The target was an HTH domain-containing protein from Fulvivirga.

Target sequence: MTNDEKRNLYLRLDRMIRMKYKGGASALANRLGVSRSTFFRCIEEMKSMGAPIYYNELSQRYCYEEEGSFAFGFIRDITLERRD

Starting nanobody (VHH) binder, numbered sequentially along the chain: EVQLVESGGGLVQAGGSLRLSCAASGRGISLNEMGWFRQAPGKERTFVARIDWSSGSTYYADSVKGRFTISRDNAKNTVYLQMNSLKPEDTAIYYCAAELSVSPTFVKVYWGQGTQVTVSS

The predicted pose of the binder on its target:
């Protein structure tokens, strides 16, 4: 999976969480077009980046513990592009 | 401020019945789901039953199917748990849970303080 495909996967899962999509791992993996193992890896990777994802057993969906969104902001290139 | 108020717990003989209630109160409540969980001494809290607020669809843990019935009163933002044919293993603190929409893109789950159910043999 390319870095762009992986970034797209994170943003799609973020949107599913914020849009309150119902379903467990199998249902969401199917919607994303990935295996269950790829889905769980995606969840763990997003958590390691600070996304407060949990499975809501009451409503049977993935949720955030805090209001927010997962996003890759643009990098202001003061040091990379350098110069200005 | 959202509050969940549980009632109806108590001591009952095996084979008996109890009815639990949980009312959700607060300004601008948008309920998505309500349900019941329970925690026996020294064990993890486990799912008992839930009801989807808009559709009324119900779901139960296998251990309570056929004995417990969850229902709702939409006008009162209240969920009920009718517990029949109670067994000593049903002894636990029963917690009400409610999921509310805080915004179009964010939900929050609120928990009650719990009500004790004790089933003696």

All structures and binding effects were predicted from computer models of the interface, and none was measured.

## Design 1: D52G

Binder D52 lay in CDR2 and had no assignable contacts, because the starting design could not be placed reliably on the target. With D52G, predicted binding went down relative to the start. The placement stayed uncertain, so contacts could not explain the drop. The starting sequence remained the working design.

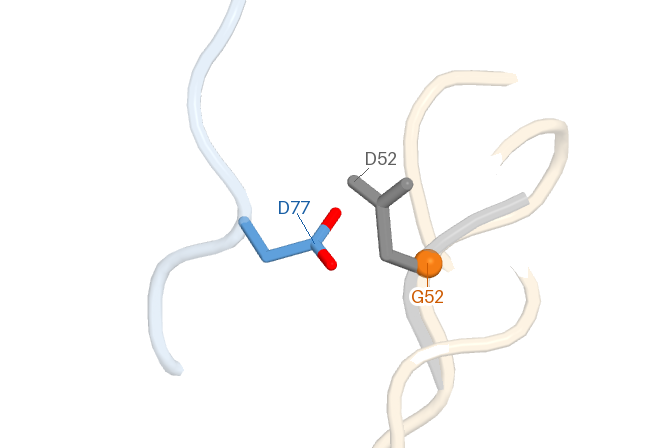
D52G near target D77, with the old binder laid onto the new pose; close-ups show the old side chain in gray, the new in orange and target residues in blue. In every panel, a dashed line is a polar contact in that particular model; some don't hold up in repeat predictions, and the text doesn't count them.

## Design 2: A97P

Binder A97, at the base of CDR3, likewise had no dependable contacts. A97P made for a better predicted binder. A credible pose emerged, with P97 resting against target L58. The proline ring offered a nonpolar surface suited to leucine and may also have restrained the loop. The swap entered the working design.

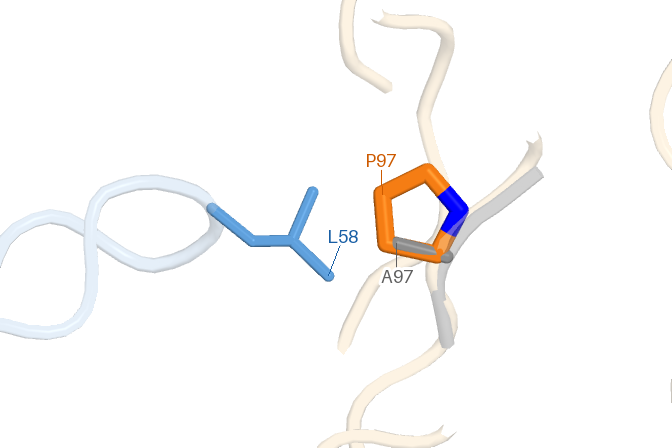
A97P with target L58.

## Design 3: V107T

Binder V107 in CDR3 lay against target K20. With V107T, the nanobody was predicted to grip the target better. T107 kept that contact and added a hydrogen bond to target R61. Threonine has nearly the shape of valine, so its hydroxyl probably gained a polar partner without disturbing the fit. The swap was kept.

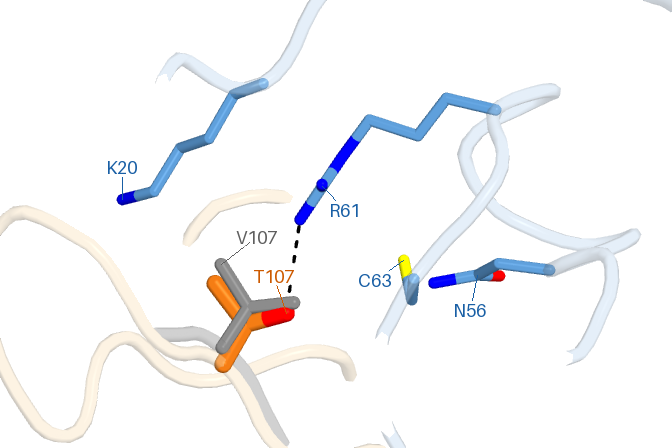
V107T with target K20, N56, R61 and C63.

## Design 4: R50K/F106Y

Binder R50 in CDR2 touched target L58 and Q60, while F106 in CDR3 lay along target Y64, E65, E66 and E67. In the model, R50K/F106Y seemed to diminish affinity sharply. No reliable pose remained. Both swaps were conservative, which suggested a tight fit at one site or both, but their effects could not be separated. Neither was retained.

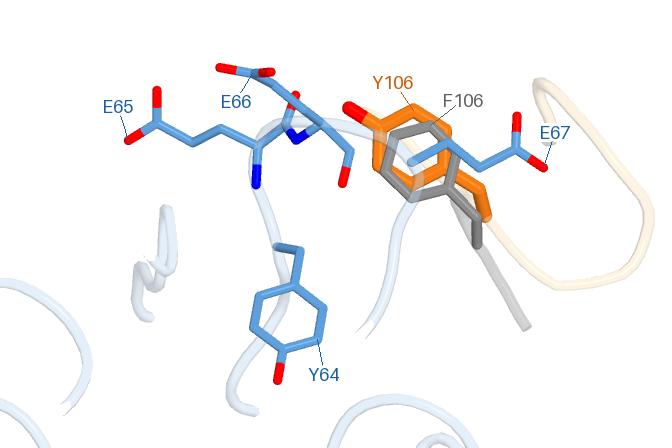
F106Y with target Y64, E65, E66 and E67.

## Design 5: E99T/T105R

In CDR3, binder E99 hydrogen-bonded to target N56 and S59 and formed a salt bridge with R61; binder T105 rested on target R18. According to the prediction, the E99T/T105R variant bound far worse than the working design. Its position on the target became uncertain. Threonine lacks the reach and charge of glutamate, and the new arginine may have been repelled by R18. Both swaps were dropped.

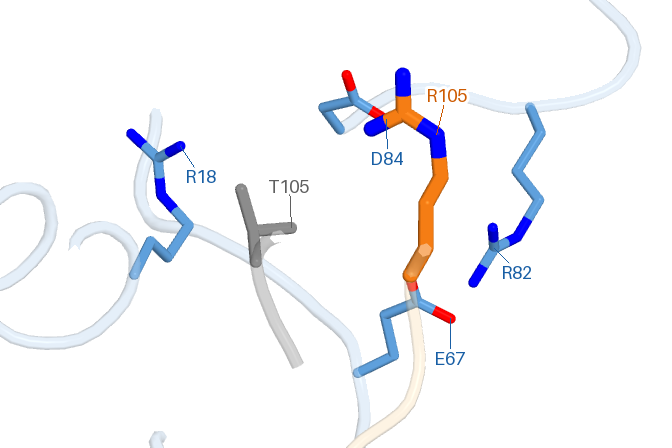
T105R with target R18, E67, R82 and D84, the variant laid onto the earlier design's pose.

## Design 6: R50Y/P104Y

Binder R50 contacted target L58 and Q60, and P104 in CDR3 only grazed target R18 and K20. R50Y/P104Y sent predicted binding far below that of the working design. The model no longer settled on a pose. Losing the proline may have loosened CDR3, although the tyrosine at position 50 could also have been responsible. The pair was discarded.

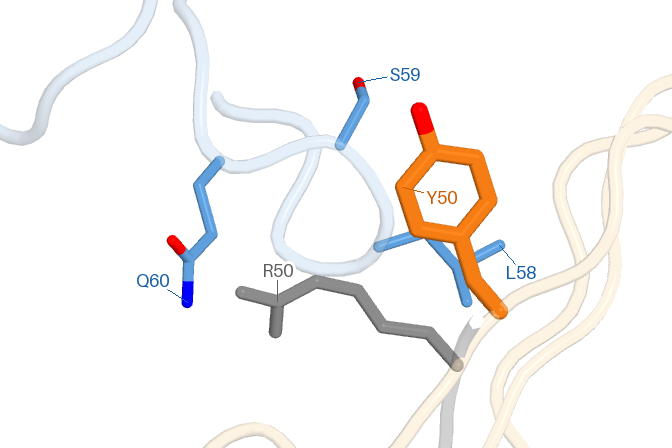
R50Y with target L58, S59 and Q60.

## Design 7: E33R

Binder E33 in CDR1 formed a salt bridge with target K22 and lay against L58. E33R made for a much worse predicted binder. No trustworthy contacts could be assigned. The swap probably set a long, positively charged side chain opposite K22, turning attraction into repulsion. The working design kept E33.

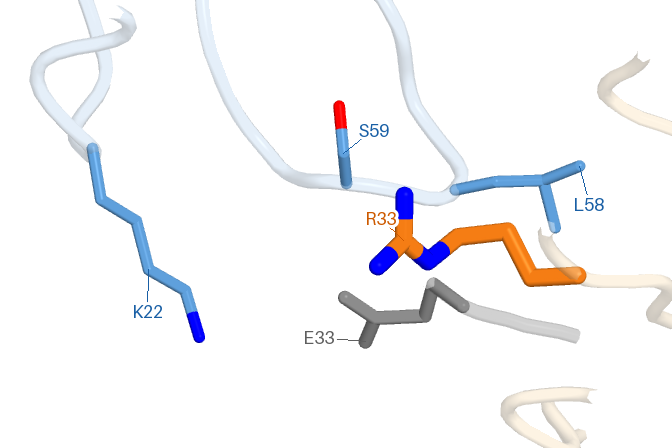
E33R with target K22, L58 and S59.

## Design 8: P104R/F106L

Binder P104 sat at the fringe of target R18 and K20, and F106 covered the target stretch from Y64 to E67. With P104R/F106L, the nanobody was expected to grip the target far less well. The pose became unreliable. Arginine would have added positive charge near basic residues, and leucine lacks the flat face of phenylalanine; either might have mattered. Neither was carried forward.

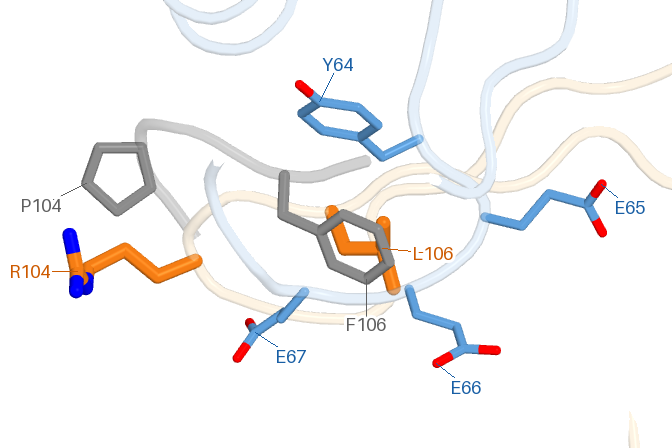
F106L and P104R, with target Y64, E65, E66 and E67.

## Design 9: E99M/F106L

Binder E99 engaged target N56, S59 and R61, and F106 lay along target Y64 to E67. E99M/F106L seemed to diminish the computed affinity greatly. The binder could not be positioned with confidence. Methionine approximates the length of glutamate but cannot make its salt bridge. Because F106L was also present, the loss could not be pinned on that alone. Both were set aside.

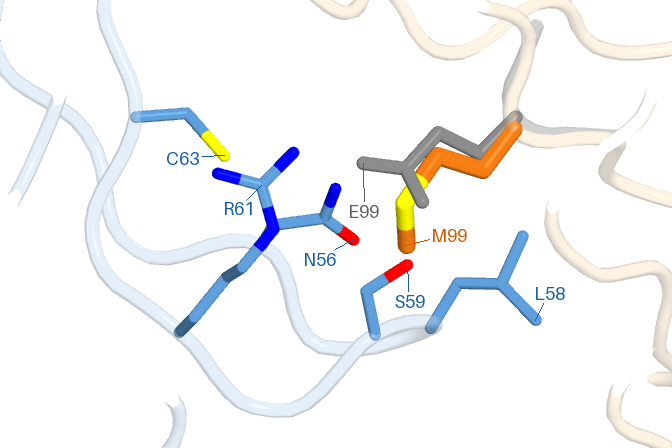
E99M with target N56, L58, S59, R61 and C63, the variant laid onto the earlier design's pose.

## Design 10: S101I/T107V

In CDR3, binder S101 brushed target K20, while T107 touched K20 and hydrogen-bonded to target R61. The S101I/T107V variant was predicted to bind worse than the working design. I101 made no consistent target contact, and V107 retained only the contact with K20, although binder E33 now touched target S59. Losing the bond to R61 was a likely cause, in keeping with design 3. The working design was unchanged.

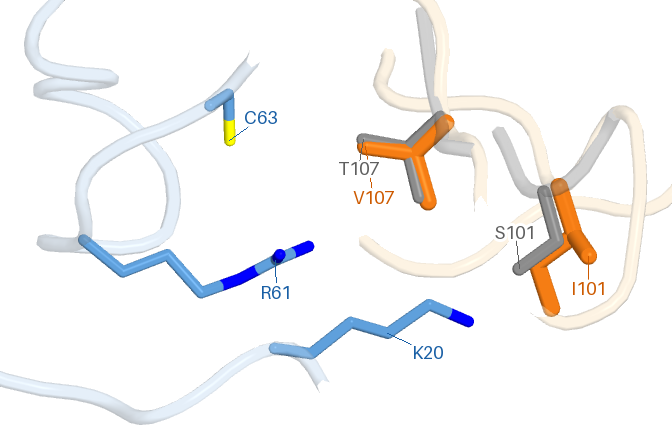
T107V and S101I, with target K20, R61 and C63.

## Design 11: N32D/R50T

Binder N32 in CDR1 made only glancing contact with target K20, and R50 lay against target L58 and Q60. With N32D/R50T, predicted binding went up. D32 formed a salt bridge with K20, and T50 both touched L58 and hydrogen-bonded to its backbone. Elsewhere, binder D52 gained a salt bridge with target K22, binder E33 met target S59, and framework F47 met target E57.

Adding an acid and removing a base probably suited the two target lysines, and the shorter threonine may have allowed a closer approach. Neither swap was tested alone, and both joined the working design.

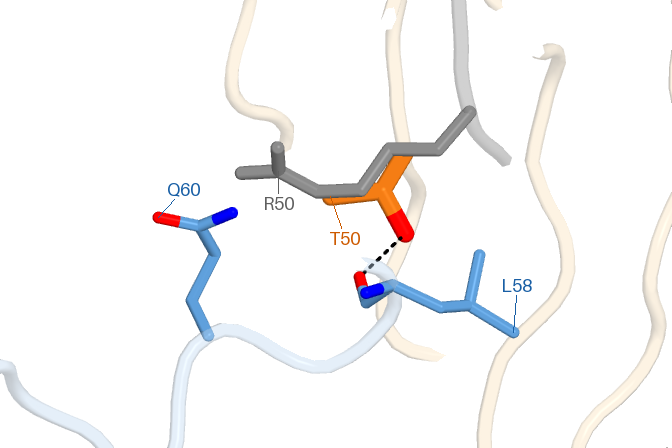
R50T with target L58 and Q60.

## Design 12: E33F/E99N

Binder E33 paired with target K22 and touched L58 and S59, while E99 held target N56, S59 and R61. E33F/E99N made for a far weaker predicted binder. No dependable pose was found. The swaps removed both salt-bridging carboxylates, and asparagine was probably too short to reproduce the hydrogen bonds of E99. Their separate contributions were unknown, and neither was kept.

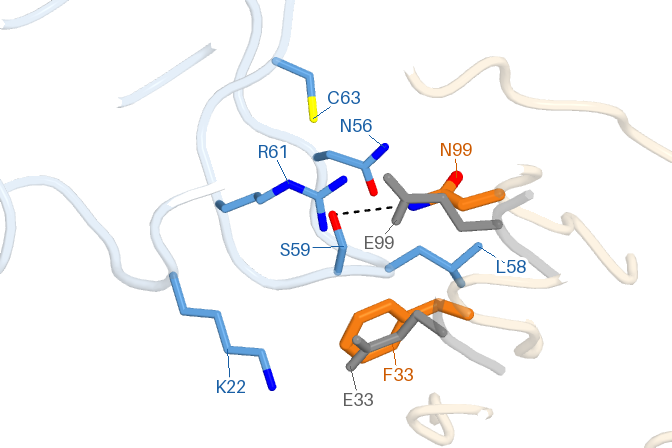
E99N and E33F, with target K22, N56, L58, S59, R61 and C63.

## Design 13: M34L

Binder M34 in CDR1 had only marginal contact with target L58. With M34L, the modelled grip on the target was weaker. L34 was just as marginal, so contacts did not explain the result. This position usually points into the nanobody core, where a branched side chain might have shifted the loop. M34 was retained.

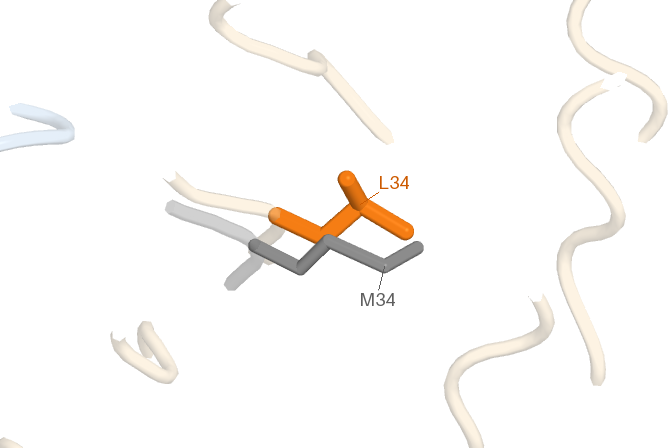
M34L, with no target residue close enough to be drawn.

## Design 14: E33H/Y59A

Binder E33 bridged to target K22 and lay against target L58 and S59; binder Y59 in CDR2 rested on target Q60. E33H/Y59A seemed to enhance the predicted affinity. H33 kept the contacts with L58 and S59 but not the salt bridge, and A59 only skimmed Q60. A hydrogen bond from binder S101 to target K20 was also lost, as was a contact between binder V109 and target L58.

These losses did not account for the gain. Binder D52 still paired with K22, which may have made the charge at position 33 dispensable. Both swaps entered the working design, with neither individually credited.

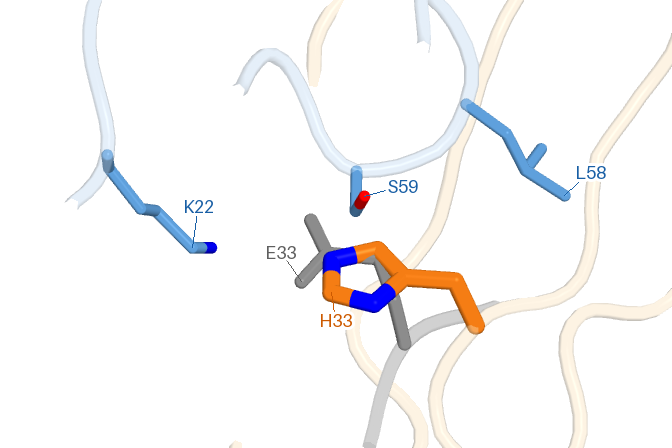
E33H with target K22, L58 and S59.

## Design 15: T50W/D52E

Binder T50 touched target L58 and hydrogen-bonded to its backbone, and D52 formed a salt bridge with target K22. According to the prediction, the T50W/D52E variant bound worse than the working design. W50 left L58, lying against target K22 and Q60 and hydrogen-bonding to the latter, while E52 hardly reached K22. Binder H33 gained a hydrogen bond to K22, but binder F47 lost target E57. The larger side chains apparently displaced better-fitting contacts, and both were rejected.

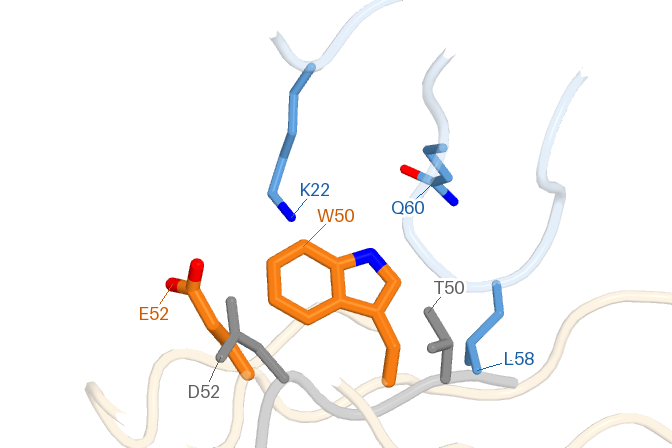
T50W and D52E, with target K22, L58 and Q60.

## Design 16: T50L/F106G

Binder T50 held the target at L58, and F106 lay along target E65, E66 and E67. T50L/F106G brought predicted binding steeply down. The placement was no longer credible. Leucine has no hydroxyl for the backbone hydrogen bond, and glycine removed the aromatic ring while adding flexibility, so either could have contributed. Neither swap was adopted.

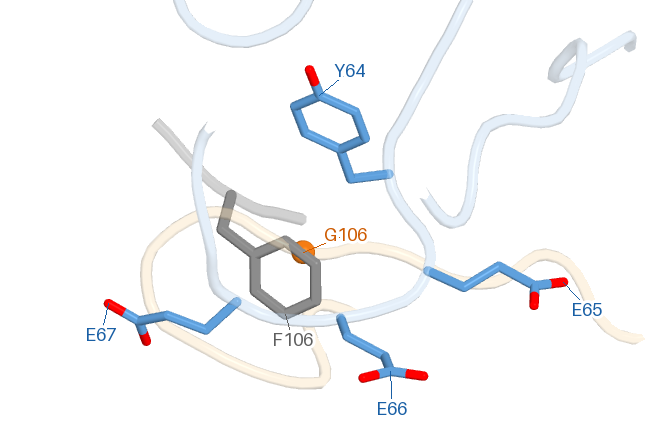
F106G with target Y64, E65, E66 and E67.

## Design 17: E99Y/T105Q

Binder E99 bonded to target N56, S59 and R61, and T105 lay against target R18. E99Y/T105Q made for a much poorer predicted binder. Its pose could not be established. A bulky, neutral tyrosine was unlikely to replace the glutamate's polar network, although glutamine at position 105 may have shared the blame. Both were discarded.

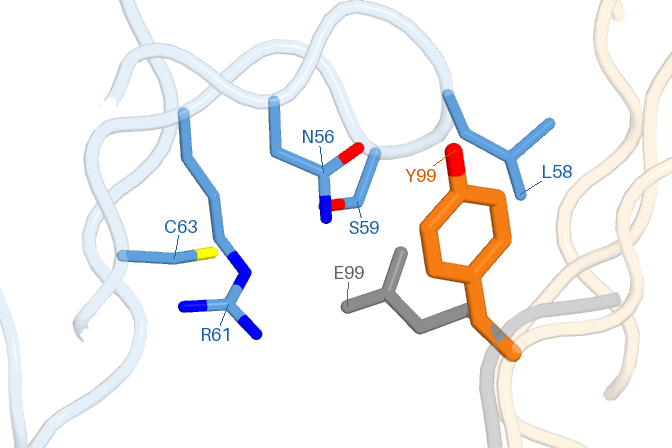
E99Y with target N56, L58, S59, R61 and C63, the variant laid onto the earlier design's pose.

## Overall result

Design 14, carrying N32D/E33H/R50T/Y59A/A97P/V107T, was the best overall. It was predicted to bind far better than the start, with a confidently modelled interface.

Final sequence: EVQLVESGGGLVQAGGSLRLSCAASGRGISLDHMGWFRQAPGKERTFVATIDWSSGSTAYADSVKGRFTISRDNAKNTVYLQMNSLKPEDTAIYYCPAELSVSPTFTKVYWGQGTQVTVSS

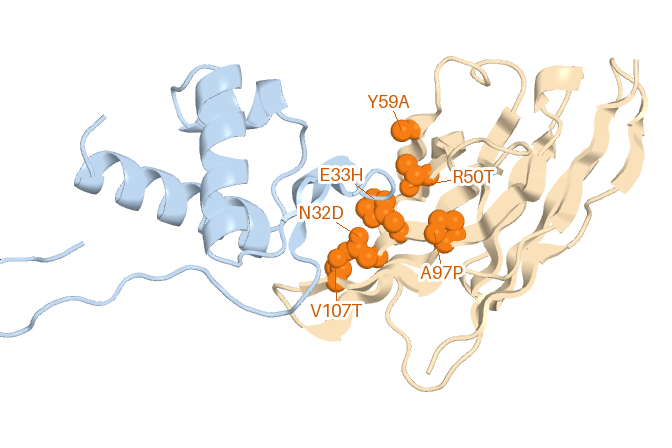
The whole final complex, with the target in pale blue, the binder in pale orange and side chains that differ from the start as orange spheres.

The predictions favored a binder that enclosed the target loop from E57 to S59. Binder H33, P97, T50 and framework F37 surrounded target L58, while F37 and F47 met target E57. Proline was preferred over alanine at position 97, and the best designs had a small, hydrogen-bonding threonine at 50.

They also favored acidic or hydroxyl partners for the target's basic residues: binder E99 for R61 and the neighbouring N56 and S59, T107 for R61, and D52 for K22. Binder D32 accompanied an improvement, though its bridge to target K20 was not among the final interface's main contacts. In CDR3, F106 supplied an aromatic face for target E65 to E67, S103 hydrogen-bonded to E67, and the compact T105 rested on R18.

The predictions argued against arginine at binder position 33, leucine at 34, glycine at 52, and enlarging 50 and 52 together. Every design that replaced E99, P104, T105 or F106 fared far worse. Those swaps always came in pairs, so they favored keeping this part of CDR3 intact without showing that each residue was essential.